Design review of a nanobody against a four helix bundle protein

The target was the four helix bundle protein from Bythopirellula goksoeyrii.

Target sequence: MFTFEKLDVWTKSIELTDVIYQVIENLPHDEMYGLSSHLYEAVVSIPTNIAVGCERVTNNDFAHFVSVAYGSLMKTISLLEVVRRRDLVSLTTFATVYALCEELARMLSDLSSSLEKRSKSIPPKISTPNTSLC

Starting nanobody, numbered sequentially along the chain: EVQLVESGGGLVQAGGFLRLSCELRGSTSSNDITAWFRQAPGKEREFVAGMGRTTYYAEFVKGRFTISRDNAKSTVYLQMSSLKPEDTAIYFCARLAIRIDRGPSQLREYWGRGTQVTVSS

All structures and effects on binding described here came from computation, and none was measured.

The first variant, G52->R in CDR2, was a better predicted binder than the starting design. Glycine had only grazed target E15, whereas arginine lay against it and formed salt bridges with target E15 and D18. A positive side chain reaching this acidic patch probably explained the gain, although neighbouring CDR2 contacts also shifted. The variant became the parent, the design on which further swaps were made.

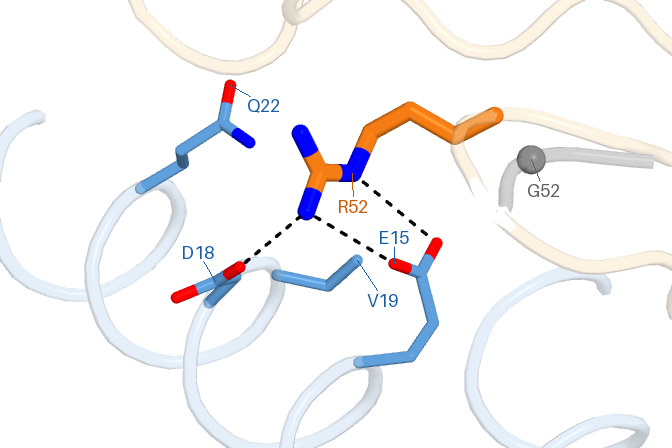
G52->R near target E15 and D18, with the old side chain gray, the new one orange and target residues blue. Here and below, any dashes link polar atoms that lie close in one sampled model; the discussion ignores those that don't recur across predictions.

I98->V in CDR3 gave a poorer predicted binder and was dropped. Valine still rested against target Q22, but the backbone hydrogen bond to target N26 was gone, as was the contact of binder L96 with target T92. The shorter side chain may have seated the loop less well.

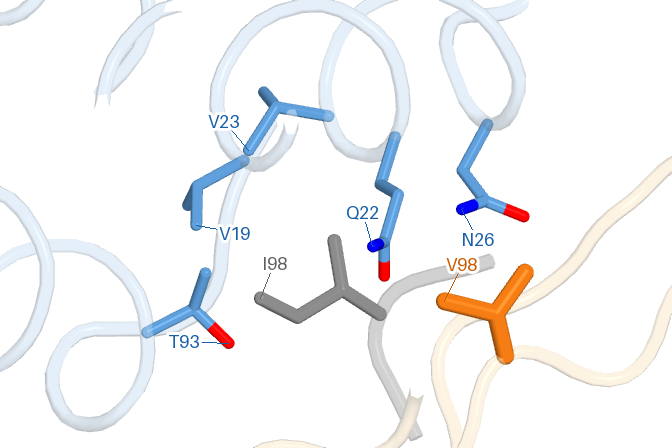
I98->V beside target Q22, V23 and N26.

With Y56->F in CDR2, the nanobody was a better predicted binder, and this became the parent. Tyrosine had hydrogen bonded to target E15 and touched E15, T96 and L100. Phenylalanine gave up E15 and lay across target T96, A99 and L100, a largely nonpolar patch that plausibly suited a ring without a hydroxyl. Nearby, hydrogen bonds returned between the binder's R53 backbone and target E15, and between binder T54 and target K12.

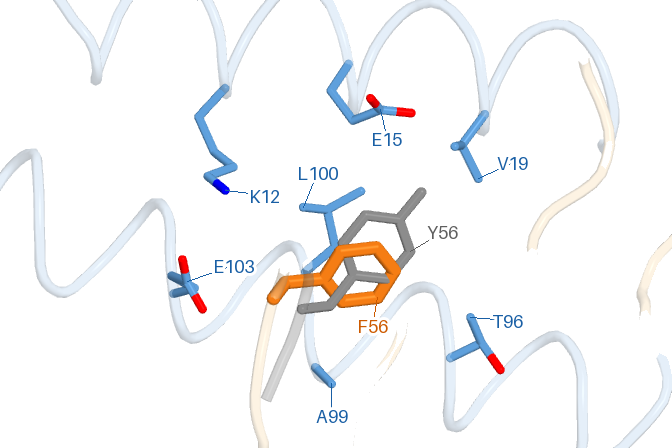
Y56->F among target E15, T96, A99 and L100.

The CDR2 swap T54->S made a poorer predicted binder, so threonine stayed. Serine kept the hydrogen bond to target K12 but lost both packing and hydrogen bonding with target E15. Since both residues carry a hydroxyl, threonine's methyl group probably helped to fill the space and orient it.

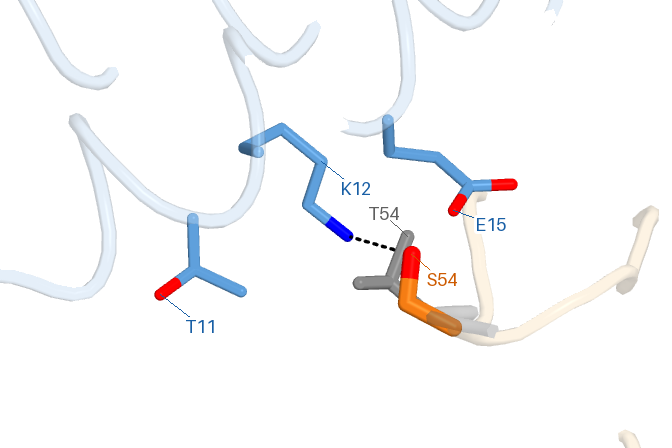
T54->S next to target K12 and E15.

E109->D in CDR3 was also a poorer predicted binder than the parent. Glutamate had hydrogen bonded to target S90, T92 and T93 while resting against T92. Aspartate kept the bonds to S90 and T92 but lost the rest, and contacts shifted elsewhere. With the charge unchanged, shorter reach was the likely problem.

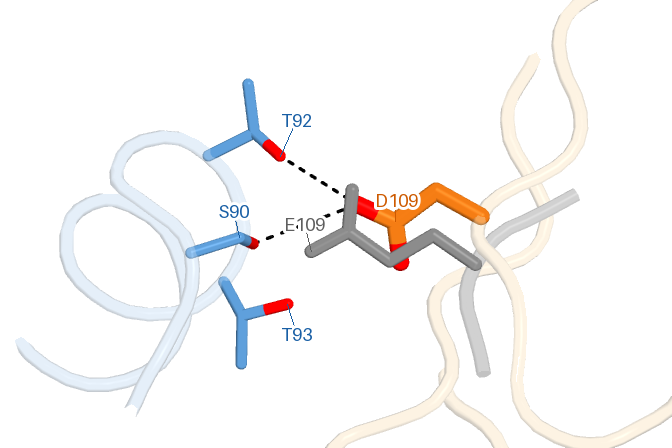
E109->D facing target S90, T92 and T93.

F56->L produced a far poorer predicted binder. Phenylalanine had covered target T96, A99 and L100, but the leucine variant could not be placed reliably on the target, so its contacts were unknown. Hydrophobicity alone seemed insufficient here, and the broad, flat ring shared by tyrosine and phenylalanine may have mattered.

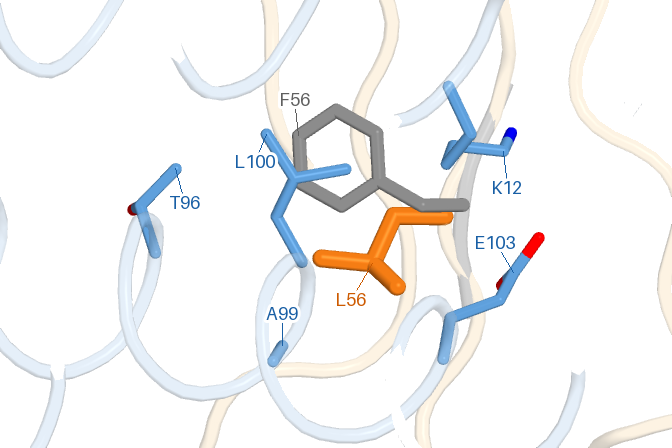
F56->L overlaid on the parent's pose, near target T96, A99 and L100.

R52->N and T54->E together made a much poorer predicted binder, with no dependable binding arrangement. The swaps removed the arginine that paired with target E15 and D18 and the threonine that bonded to target K12 and E15. Losing a positive charge and adding a negative one beside an acidic patch could have caused repulsion, but the two effects were not separated.

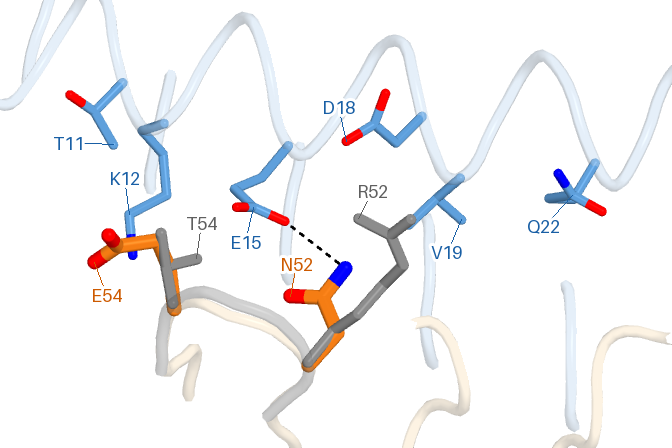
R52->N and T54->E with target K12, E15 and D18.

The CDR3 variant S105->H was about as good a predicted binder as the parent and was not carried forward. Serine had only brushed target E25 and N26, and histidine merely skimmed N26. Binder E109 lost its hydrogen bond to target T93, but position 105 itself appeared too peripheral to matter much.

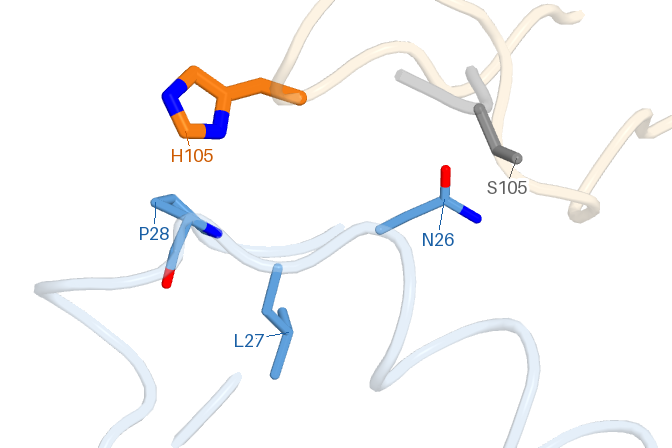
S105->H near target N26, L27 and P28, with the parent overlaid on the new pose.

Combining F56->Q with Y57->M gave a far poorer predicted binder. In the parent, F56 had covered the nonpolar patch and the Y57 backbone had hydrogen bonded to target E103. The variant had no trustworthy pose to compare. Losing the ring at 56 was a plausible cause, given the leucine result, though methionine could have contributed.

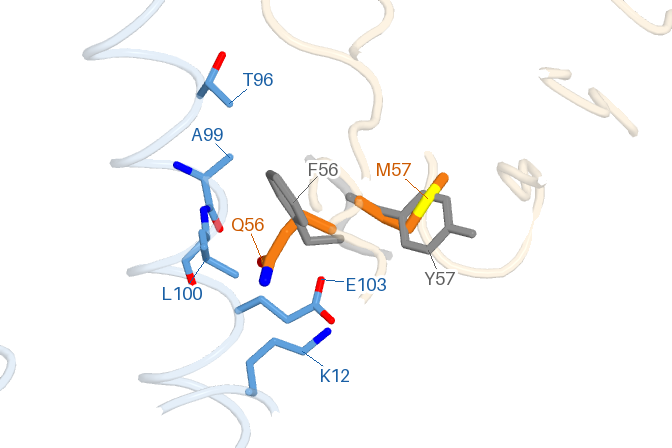
F56->Q and Y57->M superimposed on the parent's pose, beside target T96, L100 and E103.

E109->I left the nanobody a much poorer predicted binder, without a settled position on the target. Isoleucine's side chain could not replace glutamate's hydrogen bonds to target S90, T92 and T93. Together with the milder loss from aspartate, this suggested that these hydroxyl-bearing residues favored a hydrogen bond acceptor with enough reach.

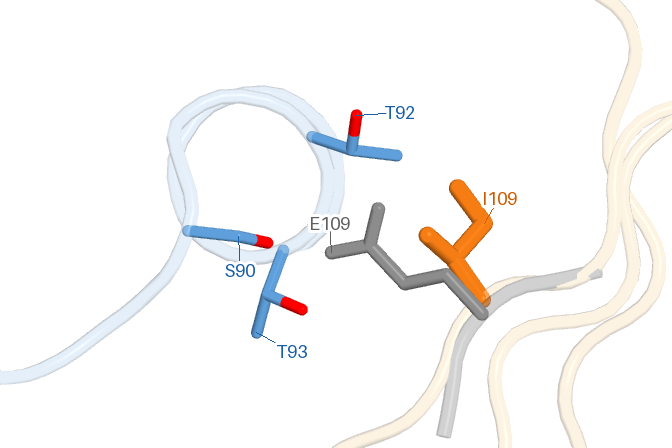
E109->I overlaid on the parent's pose, facing target S90, T92 and T93.

L107->F in CDR3 was neither a clearly better nor a clearly poorer predicted binder, and leucine stayed. The ring kept leucine's packing with target N26 and T93 and added V23 and V89. However, the backbone hydrogen bonds from binder positions 106 and 107 to target N26 disappeared, as did the bond from binder E109 to target T93. The gains and losses may have cancelled.

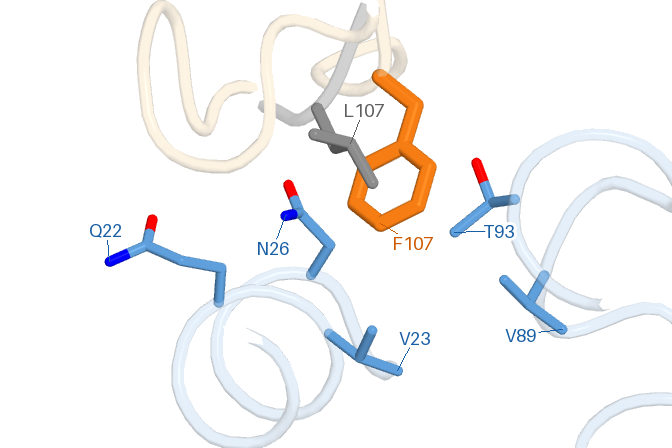
L107->F among target V23, N26, V89 and T93.

The variant carrying Y57->H and I98->W was a better predicted binder and became the parent. Histidine kept the backbone hydrogen bond to target E103 and added one to target R106. Where isoleucine had rested only on target Q22, tryptophan spread over V19, Q22 and V23 and hydrogen bonded to Q22. A benefit from greater bulk at 98 would fit the earlier loss with valine, but neither swap was tested alone, so the credit belonged to the pair.

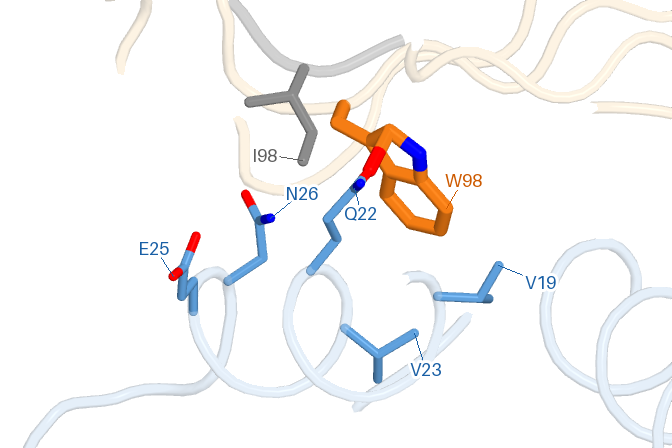
I98->W against target V19, Q22 and V23.

Pairing I33->Q in CDR1 with F56->R yielded a far poorer predicted binder that could not be positioned with confidence. Isoleucine had contacted target V19 and T96, and phenylalanine target T96, A99, L100 and E103. Both swaps put polar groups on largely nonpolar surface, which probably outweighed any attraction between arginine and target E103.

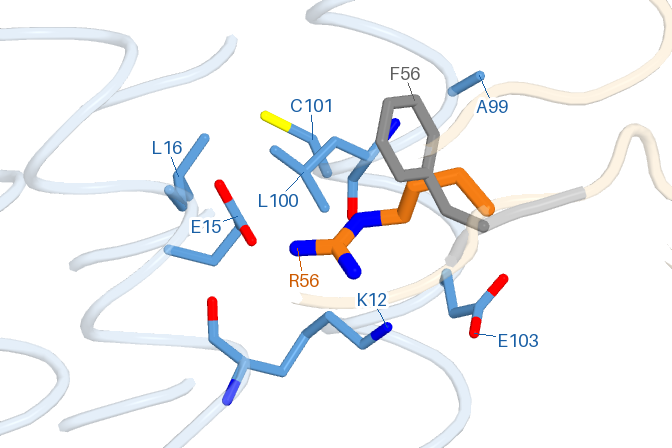
F56->R superimposed on the parent's pose, near target A99, L100 and E103.

T54->I with F56->E was likewise a much poorer predicted binder, and no reliable complex emerged. Isoleucine lacked the hydroxyl that threonine had offered to target K12 and E15, while glutamate replaced the ring with a negative charge near target L100 and E103. Either change might have been damaging.

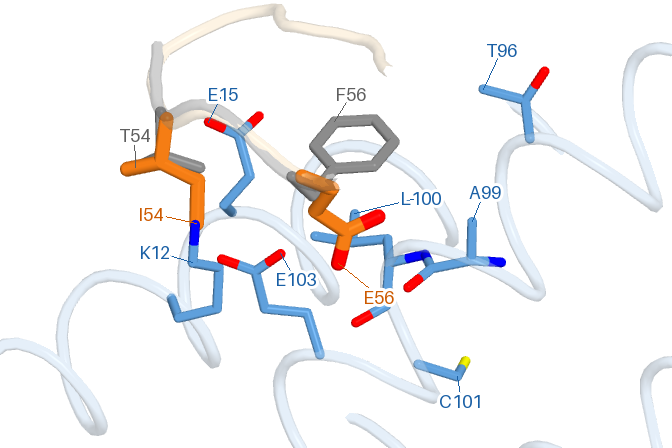
T54->I and F56->E overlaid on the parent's pose, with target K12, E15, L100 and E103.

After R53->N in CDR2, the nanobody was a roughly equal predicted binder, and the parent was retained. Both residues hydrogen bonded to target E15 through the backbone, which probably explained why the side chain and its charge made little difference.

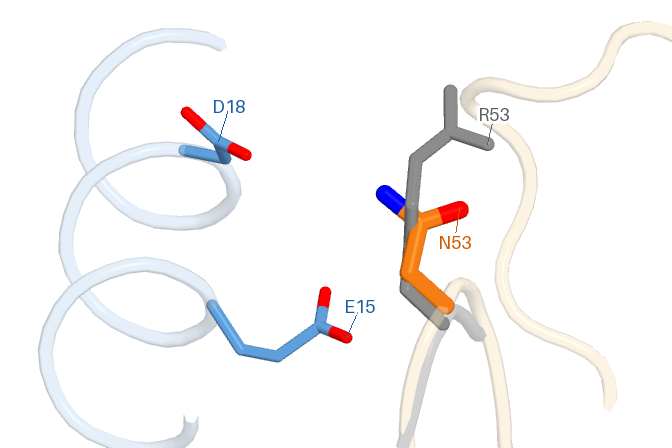
R53->N near target E15 and D18.

R52->Q resulted in a poorer predicted binder. Glutamine still lay against target E15 but lost the packing with D18 and the salt bridges to both acids. Binder W98 also lost its hydrogen bond to target Q22. This single swap supported the inference that position 52 benefited from positive charge as well as length.

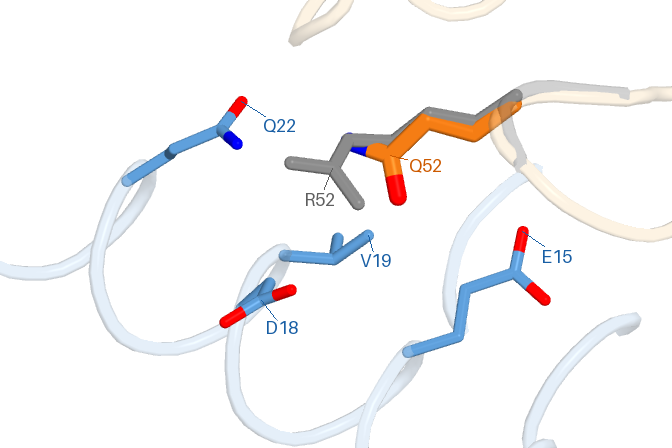
R52->Q beside target E15, D18 and Q22.

R52->W combined with R99->E in CDR3 was a far poorer predicted binder. Tryptophan contacted target E15, D18 and V19 but formed no salt bridges, suggesting that bulk could not stand in for charge. Binder R99 had only grazed target N26, and glutamate there made no consistent contact. Both swaps made the binder more negative near an acidic surface, so the loss could not be assigned to tryptophan alone.

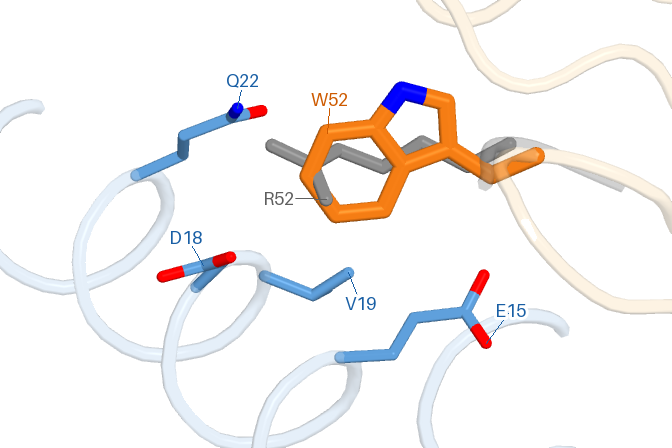
R52->W with target E15, D18 and V19.

The best design overall carried G52->R, Y56->F, Y57->H and I98->W. It was a far better predicted binder than the starting nanobody, and its interface was modelled with confidence.

Final sequence: EVQLVESGGGLVQAGGFLRLSCELRGSTSSNDITAWFRQAPGKEREFVAGMRRTTFHAEFVKGRFTISRDNAKSTVYLQMSSLKPEDTAIYFCARLAWRIDRGPSQLREYWGRGTQVTVSS

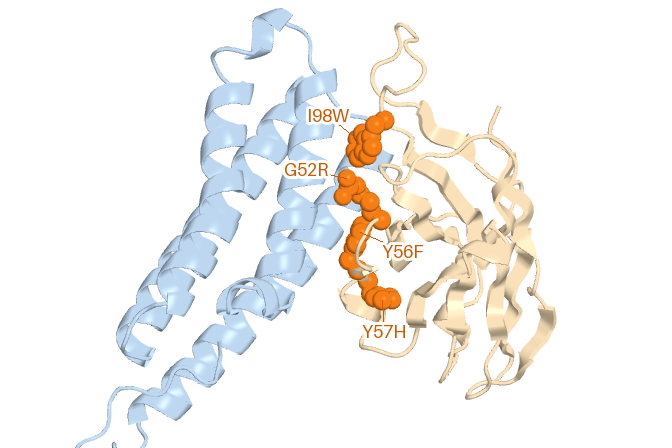
The whole final complex, with the target pale blue, the binder pale orange and side chains that differ from the start as orange spheres.

The predictions favored a binder whose CDR2 matched neighbouring charged and nonpolar patches on the target's helices. That meant arginine at binder position 52 for target E15 and D18, threonine at 54 for target K12 and E15, and an aromatic ring at 56, preferably phenylalanine, over target T96, A99 and L100. In CDR3, they favored glutamate at 109 for the target's hydroxyls around S90 and T92. They also favored tryptophan at 98 over target V19, Q22 and V23, together with histidine at 57, whose backbone bonded to target E103 and R106. Binder I33, F37, F47, L96 and W111 supplied further nonpolar packing, though none was varied alone.

Binder positions 53, 105 and 107 tolerated the swaps tried without a predicted gain. The changes to avoid, according to the predictions, were removing the positive charge at 52, shortening the side chain at 54, 98 or 109, and making 109 nonpolar. Every variant lacking an aromatic ring at 56 was a far poorer predicted binder.